Mutating an antibody Fv against a bacterial heavy-metal-associated domain

The target was a bacterial heavy-metal-associated domain-containing protein: MKENNISRYAEKKENALMETVVLKVSGMETEKDPKKVRRAAKQFEGVSKVTVNQETGEVEVGFEPPATLNVIKLAIEEEGFTVSE

The starting Fv, its heavy (H:) and light (L:) chains each numbered sequentially and thus distinct from the unprefixed target residues, was: VH: EVQLQESGPSLVKPSQTLSLTCSVTGDSITSAYWSWIRKFPGNKLEYMGYILRKGKAKYHPSLKSRISITRDTSKNQYYLQLNSVTTEDTATYYCASVQPFVWGAGTTVTVSS VL: DIVLTQSPATLSVTPGDSVSLSCRASQSVGRALHWYQQKSHESPRLLIKYASQSASGIPSRFSGSGSGTDFTLSINSVETEDFGMYFCQQDYWGPVTFGGGTKLEIK

Folding the sequences together gives this model.
């Protein structure tokens, strides 16, 4: 009972609070760069989804508090990429 | 729990460099992002910049030409330098962690002849 | 920069009144809008994070609402310790910015 309730609560909380944003990220020139971007964005509690399209530079991020878009952007930029939009 | 304390001079003359220290306890300065924020007379708050976990700094564009944020990881401190100050830089200066901001106590700096 | 406009600039109220403070963003900030209280000679105190989530230890009379561009901080039954300055702050995009503040003062 307790474990099932906690799991269902966590899933409901995540879905209700989750925001999805597409960032434009440039500078992904090597085949390893999408993994660097994904790792940078996923490091924060509250990030649930990161999808990187290296060809378009589009990075889709699903997140909820305590993660914020600004710290995700800063982390991607810290790895040497440029984030717009 | 993270605690931040500002230190530095309370009076700086115009054209000089304002130098402040933030001492951090309760966390390593290499594991988070740290900022400087100031509050002008009249209660206007201005973000000044961050120092990131790898030591790179990001600055508000309006200050970029005269601001420097650096750190000393062995002392668990980070620093603000603001060059060529004028009376318009008179403010209370805060250091703060990010996400969300945990604020230091603040230190008031007056720029006056 | 994203401009945050707070209104009114000043609210004069009697303890026990309920009030609402407004923060309007010049472009969407999603839910990345936070509210702070600052009393004289103190550092800012986080009240509400992410538009509507109460910060730790904050009395239930404080609540927040809104998303995108229009945000409200509500104080239900103002107490004497609530007088002071209230700021909104965004960290959605670009440089972090703050609103100009609303002063809550005793009538």
């Amino acid at each position: 009972m307790k474990e099932n309730n906690i799991s269902r609560y966590a899933e409901k909380k995540e879905n209700a609070l989750m925001e999805t944003v597409v960032l434009k990220v440039s500078g992904m020139e090597t085949e390893k760069d999408p993994k660097k971007v994904r790792r940078a964005a996923k490091q924060f509690e509250g990030v649930s989804k990161v999808t990187v399209n290296q060809e378009t530079g589009e990075v889709e991020v699903g997140f909820e508090p305590p993660a914020t878009l600004n710290v995700i952007k800063l982390a991607i930029e810290e790895e040497g990429f440029t984030v717009s939009e | 729990e993270v605690q931040l304390q500002e230190s530095g001079p309370s009076l700086v003359k115009p054209s000089q460099t304002l130098s402040l220290t933030c001492s951090v306890t309760g966390d390593s300065i290499t594991s988070a992002y740290w900022s400087w924020i100031r509050k002008f007379p009249g209660n206007k708050l201005e973000y000044m910049g961050y120092i990131l976990r790898k030591g790179k700094a990001k600055y508000h564009p309006s200050l970029k030409s005269r601001i420097s944020i650096t750190r000393d990881t062995s002392k668990n401190q980070y620093y603000l330098q603001l060059n060529s100050v004028t009376t318009e830089d008179t403010a209370t200066y805060y250091c703060a962690s990010v996400q969300p901001f945990v604020w230091g106590a603040g230190t008031t700096v007056t720029v006056s002849s | 920069d994203i401009v945050l406009t707070q209104s009114p600039a000043t609210l004069s109220v009697t303890p026990g009144d309920s009030v609402s403070l407004s923060c309007r963003a010049s472009q969407s900030v999603g839910r990345a809008l936070h509210w702070y209280q600052q009393k004289s000679h103190e550092s800012p105190r986080l009240l509400i994070k992410y538009a509507s989530q109460s910060a730790s230890g904050i009395p239930s009379r404080f609540s927040g609402s809104g998303s995108g561009t229009d945000f409200t901080l509500s104080i239900n039954s103002v107490e004497t310790e609530d007088f002071g300055m209230y700021f909104c702050q965004q960290d959605y995009w670009g440089p972090v910015t703050f609103g100009g503040g609303t002063k809550l003062e005793i009538k």

All structures and effects on binding described here were computed, not measured.

1. H:R53V, in CDR-H2, was predicted to be tolerated, and the starting design remained the current lead. The arginine had rested against Q43 and hydrogen bonded to it, while its backbone bonded to E78. Valine gave up Q43 but kept the backbone bond, which needs no particular side chain. The reach to Q43 therefore seemed to be worth little in this setting.

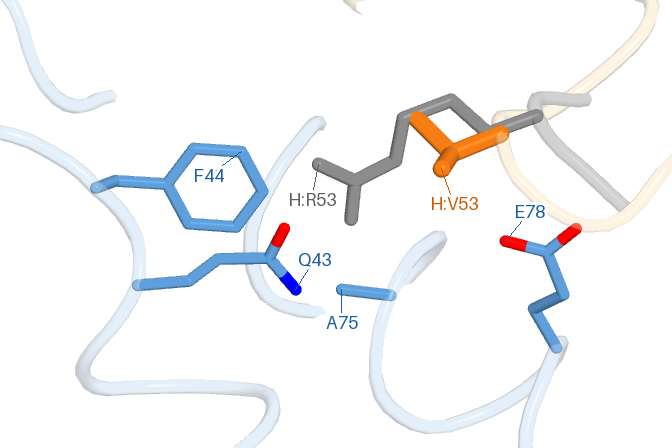
H:R53V near Q43, F44, A75 and E78, with the old side chain in gray, the new one in orange and target residues in blue. These views use one predicted model apiece and draw its polar contacts as dashes; only those that persist from model to model count as bonds in the text.

2. L:A32D, in CDR-L1, made no appreciable difference in silico and was not kept. The alanine had made no consistent contact with the target. Aspartate was long enough to lean on T68 but found no hydrogen-bond partner there. A carboxylate pays to shed water as it enters an interface, and simple contact may only have covered that cost.

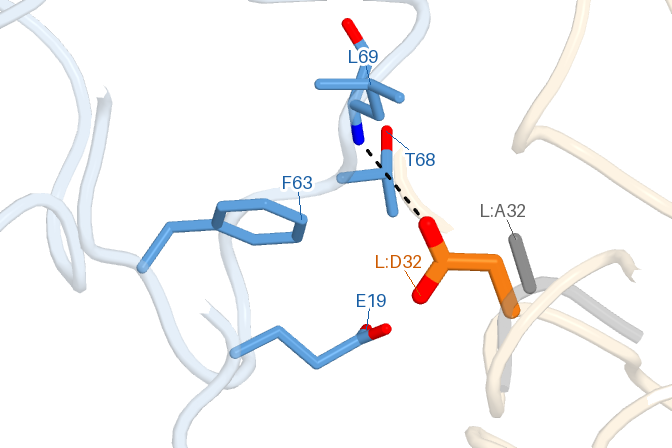
L:A32D with E19, F63, T68 and L69.

3. L:Y50R with L:Y92F was predicted to bind worse. In CDR-L2, L:Y50 had lain against P65, P66 and T68 and hydrogen bonded to the P66 backbone. Arginine formed a salt bridge with E19, but of those partners it retained only P65. In CDR-L3, L:F92 met L69 just as the tyrosine had. The heavy chain gained polar contacts to E78 but lost others with F44, N70 and L74. Proline rings make good partners for an aromatic face, so the loss of L:Y50 was the likelier cause, although the pair did not isolate it.

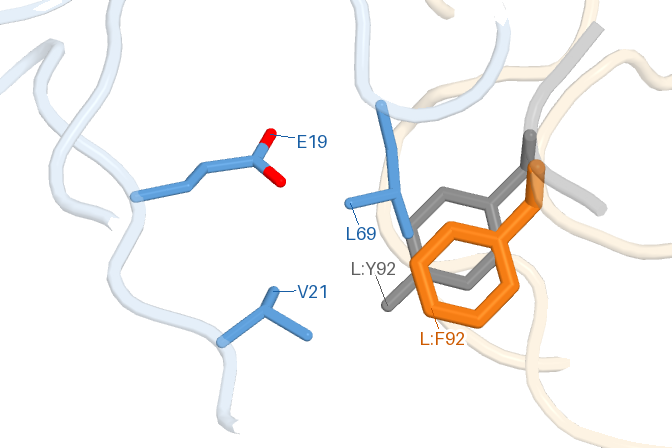
L:Y92F, one of the paired mutations, with E19, V21 and L69.

4. L:G30R with L:Y92G also underperformed in silico. The CDR-L1 glycine had only grazed E19, whereas arginine spread across E19, V21 and L69. Removing the L:Y92 ring, however, reduced its contact with L69 to a faint touch there and at N70, while neighboring L:D91 settled against N70. A flexible, charged chain may have been a poor substitute for a ring over L69, and the new glycine may have loosened CDR-L3. Either mutation could have been responsible.

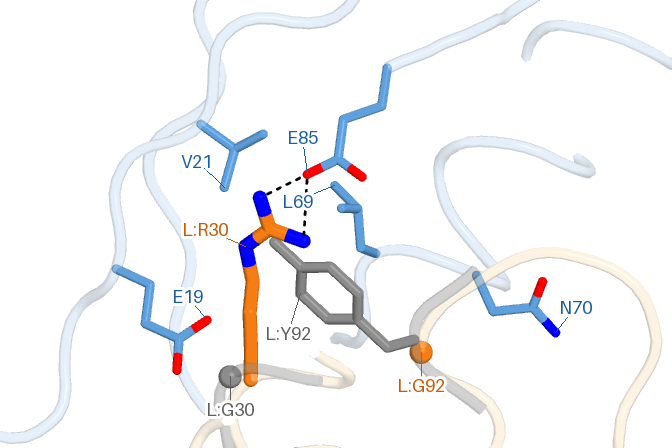
L:Y92G and L:G30R with E19, V21, L69, N70 and E85.

5. H:Y33S, in CDR-H1, was predicted to destabilize the complex. The tyrosine had covered a nonpolar patch formed by F44, V71 and L74. Serine left that patch and hydrogen bonded to E78 instead. L:R31 picked up P65, but the hydrogen bonds from H:Y50 to N70 and from H:Q99 to the P66 backbone disappeared, as did the salt bridge between H:K58 and E77. The ring apparently both buried hydrophobic surface and helped seat the heavy chain, and a small polar side chain could not do the same.

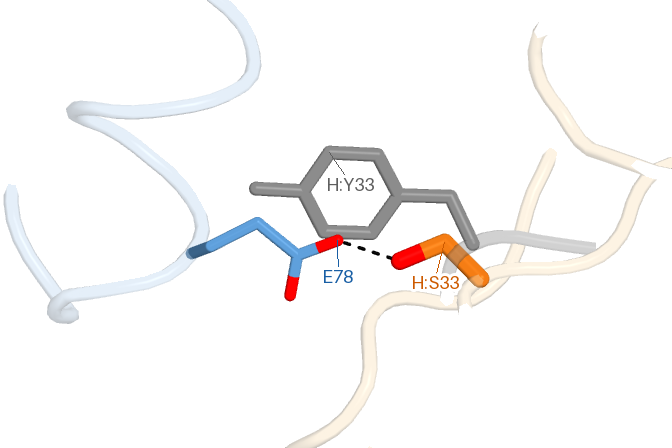
H:Y33S beside E78, with the old binder superposed on the new pose.

6. L:Y50K with L:D91E gave a large predicted loss. In the current lead, L:Y50 had covered P65, P66 and T68, and L:D91 of CDR-L3 had lightly brushed T68 and N70. The variant could not be placed reliably on the target, so no new contacts could be read from it. A second poor result without L:Y50 added to the suspicion that the tyrosine mattered, but the longer acidic side chain at L:91 might have been just as disruptive.

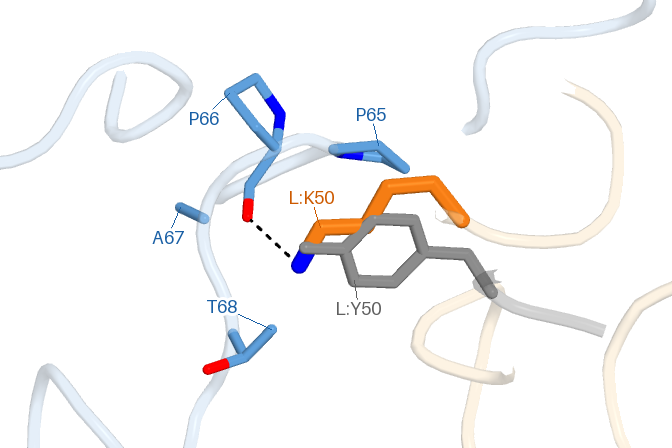
L:Y50K with P65, P66, A67 and T68.

7. H:A32G with L:Q53W was predicted to bind better, and this variant became the current lead. In CDR-L2, the glutamine had only skimmed L17 and P65, whereas tryptophan laid its broad ring against P65 and P66, adding to the coverage from L:Y50. Elsewhere, L:R31 reached P65 and H:R53 formed a salt bridge with E78. Position H:32 had no consistent target contact as either alanine or glycine. The aromatic contact with the prolines offered the more direct explanation, but an effect of glycine on the shape of CDR-H1 could not be excluded.

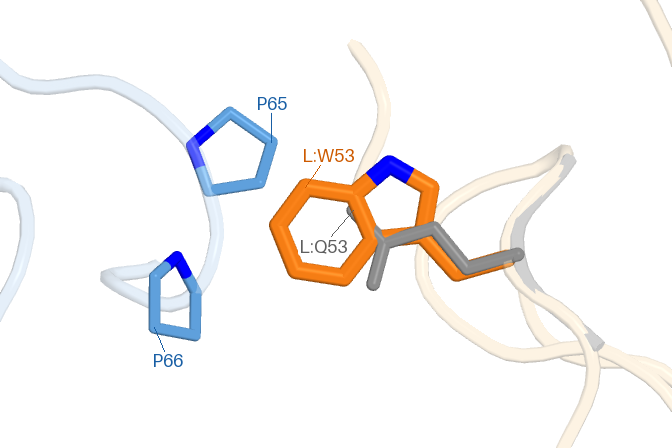
L:Q53W with P65 and P66, the old binder overlaid on the new pose.

8. L:A32D, tried again on this new background, was predicted to be advantageous and was carried forward. Here the alanine already touched T68. Aspartate kept that contact and added a hydrogen bond to the L69 backbone, where an amide NH is a natural partner for a carboxylate. L:D91 also engaged T68, with close contact and hydrogen bonds from both side chain and backbone. These gains apparently outweighed the loss of L:R31 from P65 and of L:W53 from P66. The contrast with variant 2 suggested that the aspartate paid off only once it was positioned to reach the target backbone.

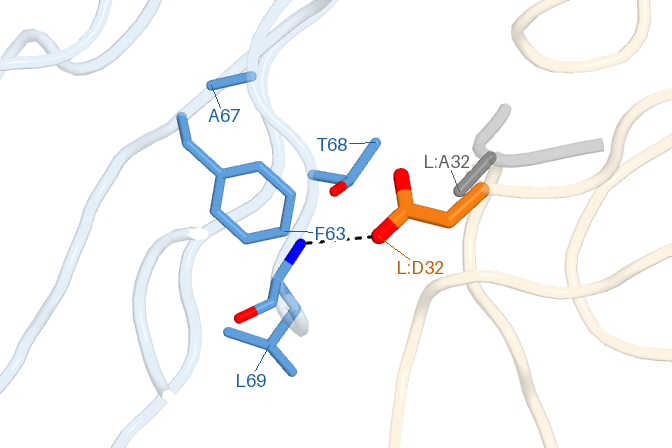
L:A32D with F63, A67, T68 and L69.

9. H:R53S with L:R31N was predicted to be damaging. By now H:R53 was bonded to Q43 and held E78 through its backbone, close contact and a salt bridge. Serine offered only hydrogen bonding to E78. In CDR-L1, L:R31 had rested on L17, while the shorter asparagine merely grazed L17 and E19. H:G55 gained a backbone bond to E78, H:Y33 traded its bond to E78 for contacts with A75, and L:Y92 let go of E19. Since valine had been tolerated at H:53 before the salt bridge appeared, the cost could have come from losing that newer interaction, from shortening L:R31, or from both.

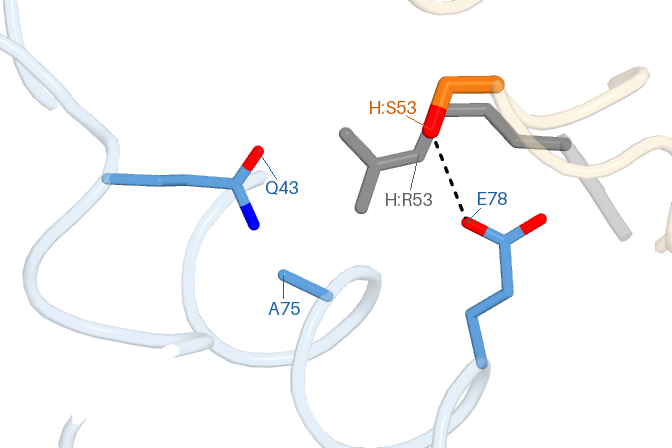
H:R53S with Q43, A75 and E78.

10. H:Y50F, in CDR-H2, was predicted to destabilize the complex severely. Phenylalanine kept the contact with L74 but lacked the hydroxyl that had bonded to N70. Although H:Q99 gained contact with V71, the interface loosened elsewhere, with H:Y33 leaving L74, H:R53 fitting less closely against E78 and L:W93 leaving V83. Because only an oxygen atom had been removed, this was good evidence that the bond to N70 helped hold the pose together.

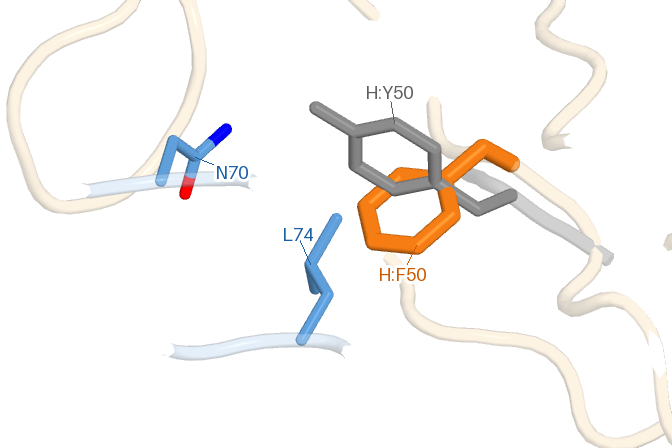
H:Y50F with N70 and L74.

11. L:G30A outperformed the current lead in silico and replaced it. The added methyl group turned a glancing approach to E19 into steady contact. L:R31 returned to P65 and L:W53 to P66, while L:Y92 gave up its hydrogen bond and contact with E19. Alanine may have filled a small gap, and by restricting the backbone more than glycine does, it may also have steadied CDR-L1 against the target.

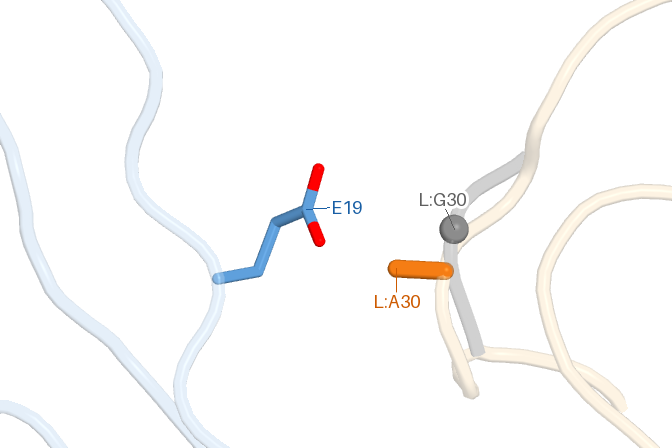
L:G30A beside E19.

12. H:L52N with L:A30S was predicted to bind much worse. In CDR-H2, the leucine had touched both L74 and E78, and asparagine kept only E78. L:S30 hydrogen bonded to E19, as did L:Y92 once more. Against those gains, the variant lost the bonds from H:Y50 to N70 and from L:D32 to the L69 backbone, along with the contact between L:R31 and P65. Replacing a hydrophobic partner of L74 with a polar amide was a plausible cause, though the serine was not tested alone. Extra hydrogen bonds to E19 did not rescue the pair.

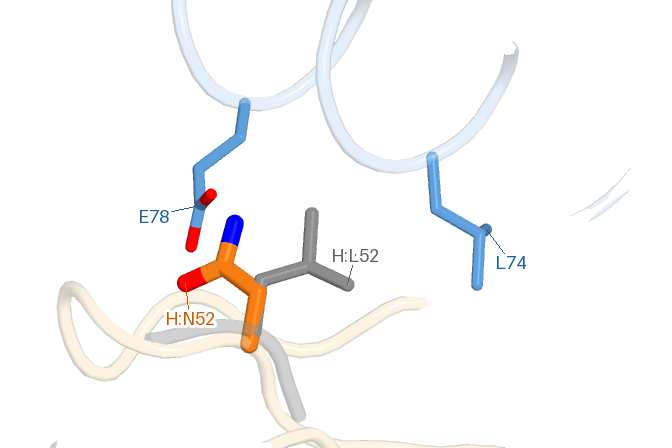
H:L52N with L74 and E78.

13. L:D91T produced a large predicted loss. The aspartate had become closely fitted to T68 and N70, hydrogen bonding to both through its side chain and its backbone. Threonine made only faint contact with either. The bonds from H:Y50 to N70 and from L:D32 to the L69 backbone were lost too, and L:R31 left P65. A neutral, beta-branched side chain presumably could not reproduce the geometry of the carboxylate, and a polar network shared by both antibody chains came apart with it.

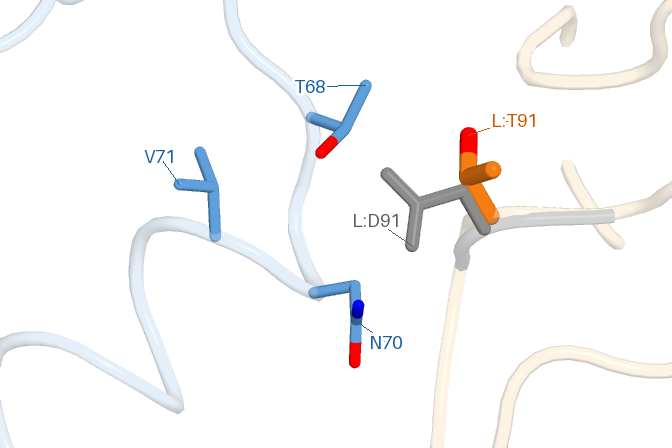
L:D91T with T68, N70 and V71.

14. H:Y33F with L:Y92F was predicted to be tolerated but brought no gain, so the current lead stood. H:Y33 had been touching L74 and E78 and hydrogen bonding to the latter. Phenylalanine lay instead against F44, L74 and A75, and H:K54 lost its close fit to E78. L:F92 preserved the tyrosine's contacts with F63 and L69 and its main-chain bond to N70, and added V21. Both rings still had nonpolar surface to cover, which probably explained why the hydroxyls were not missed.

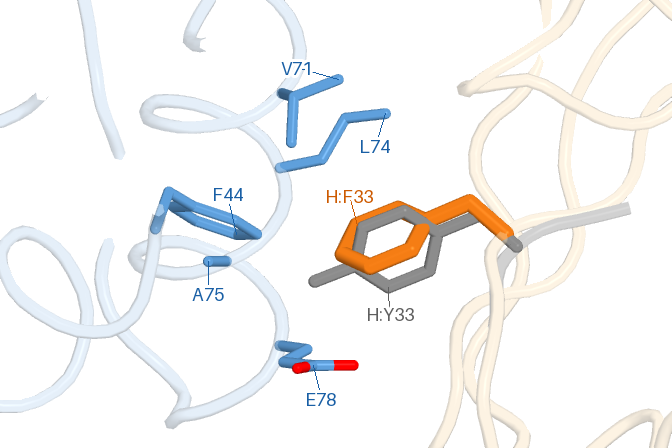
H:Y33F with F44, V71, L74, A75 and E78.

15. L:Y92F alone left predicted binding essentially unchanged and was not adopted. The ring again sat against F63 and L69, with an added contact to V21, and the main-chain bond to N70 survived. Nothing the tyrosine did in the current lead required its hydroxyl. Although the background differed, this result made L:Y50R the more probable source of the loss in variant 3.

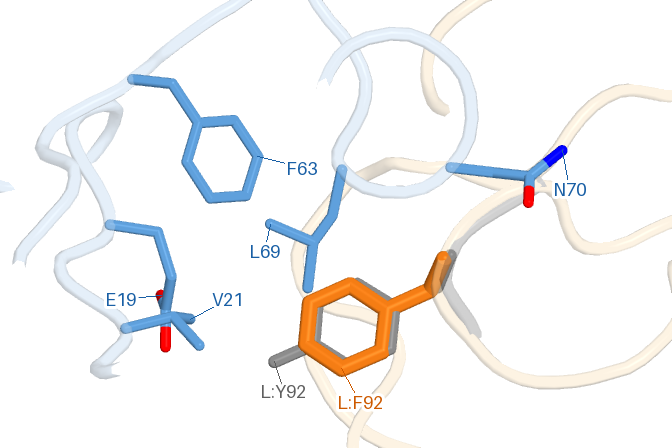
L:Y92F with E19, V21, F63, L69 and N70.

16. H:Y33F alone was likewise predicted to be tolerated, and the tyrosine stayed. Phenylalanine remained against L74 and E78 and added A75, but could not hydrogen bond to E78. H:K54 lost its backbone bond and close contact with E78, and L:D91 its backbone bond to T68, without an evident penalty. Set beside the loss with serine in variant 5, this pointed to the ring as the useful part of H:Y33. The same substitution had been very costly at H:50, so the value of a hydroxyl depended on where it sat.

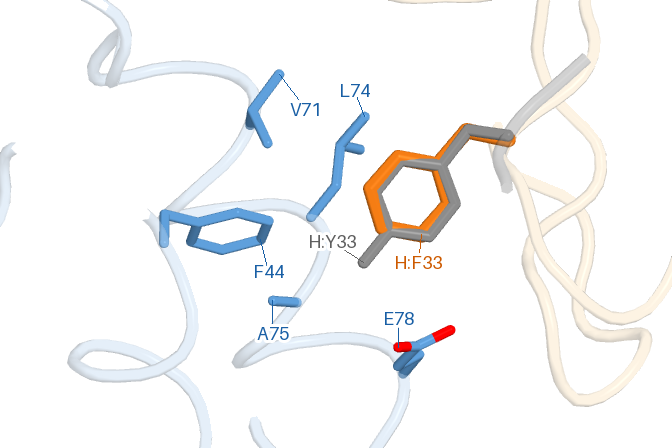
H:Y33F as a single mutation, with F44, V71, L74, A75 and E78.

17. L:Y50A was predicted to be severely damaging. Alanine still touched P65, but the contacts with P66 and T68 and the hydrogen bond to the P66 backbone were gone. The effect spread to the heavy chain, where H:L52 left L74 and both H:Y33 and H:R53 eased away from E78, although H:Y33 gained F44. This single mutation isolated the importance of L:Y50, which appeared to anchor the proline loop and help orient the whole Fv. It did not separate the contribution of the ring from that of the hydroxyl.

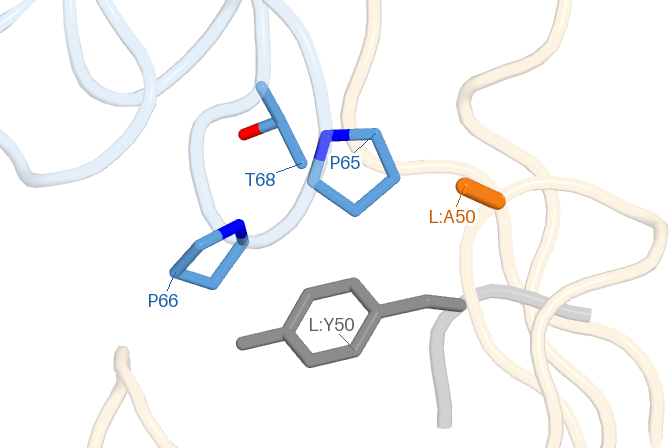
L:Y50A with P65, P66 and T68.

18. H:Q99R with L:Y50D underperformed by a wide margin in silico. In the current lead, H:Q99 of CDR-H3 had rested against V71 and L:Y50 against P65, P66 and T68. No trustworthy binding mode emerged for the variant, so its contacts could not explain the result. Losing L:Y50 might have been enough, given variant 17. A long, charged side chain beside nonpolar V71 could have added to the damage, but H:Q99R was not tested separately.

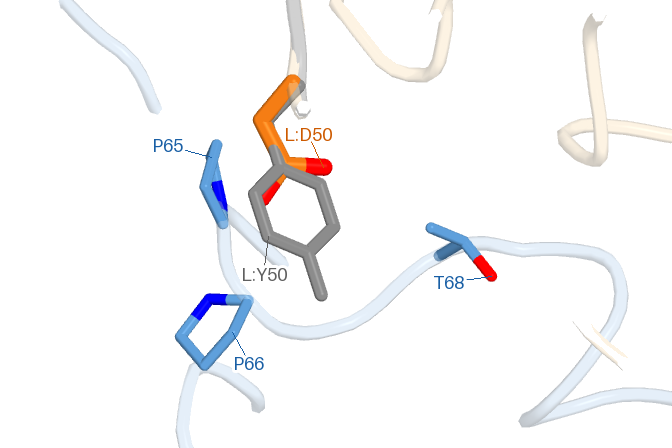
L:Y50D with P65, P66 and T68, the variant superposed on the pose of the current lead.

The best design was variant 11, which carried H:A32G, L:G30A, L:A32D and L:Q53W. It had a confidently modelled interface and was predicted to bind far better than the starting Fv.

Its sequence was: VH: EVQLQESGPSLVKPSQTLSLTCSVTGDSITSGYWSWIRKFPGNKLEYMGYILRKGKAKYHPSLKSRISITRDTSKNQYYLQLNSVTTEDTATYYCASVQPFVWGAGTTVTVSS VL: DIVLTQSPATLSVTPGDSVSLSCRASQSVARDLHWYQQKSHESPRLLIKYASWSASGIPSRFSGSGSGTDFTLSINSVETEDFGMYFCQQDYWGPVTFGGGTKLEIK

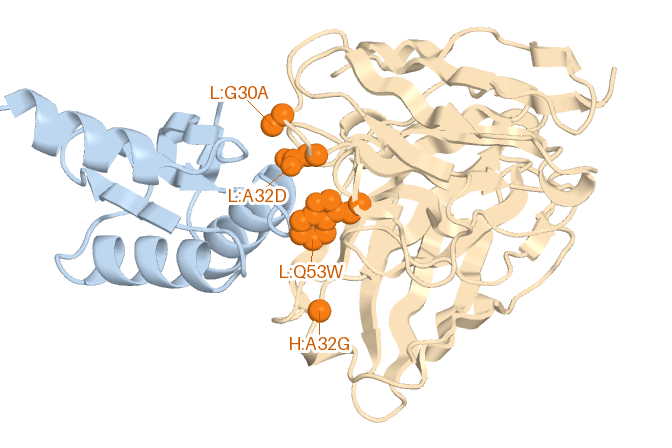
The whole final complex, with the target in pale blue, the binder in pale orange and the side chains that differ from the start as orange spheres.

The predictions favored a binder that held the target's P65 to T68 loop and the following helix, from L69 to E79, with a mix of aromatic cover and precisely placed hydrogen bonds. The prolines were best served by tyrosine at L:50, with tryptophan at L:53 a likely help. Around T68, L69 and N70, the preferred partners were aspartates at L:32 and L:91 and tyrosine at H:50, hydroxyl included. The nonpolar surfaces at L74 and at F63 and L69 suited rings at H:33 and L:92, where tyrosine and phenylalanine did equally well. Leucine at H:52 probably helped cover L74, and alanine did better than glycine at L:30, beside E19.

In the final model, H:R53, H:K54 and H:K58 also formed salt bridges with E78, E79 and E77 respectively, and L:W93 spanned L23, L69, K73 and V83 to E85. Their individual worth remained uncertain, since H:R53 was replaceable in the starting design and the others were never mutated.

The predictions argued against small or charged replacements for L:Y50, removal of the H:Y50 hydroxyl, threonine at L:91 and serine at H:33. More broadly, variants that gave up aromatic or hydrophobic cover fared poorly even when they gained polar contacts to E19 or E78, whereas the favored design kept that cover and strengthened the hydrogen bonding around T68 to N70.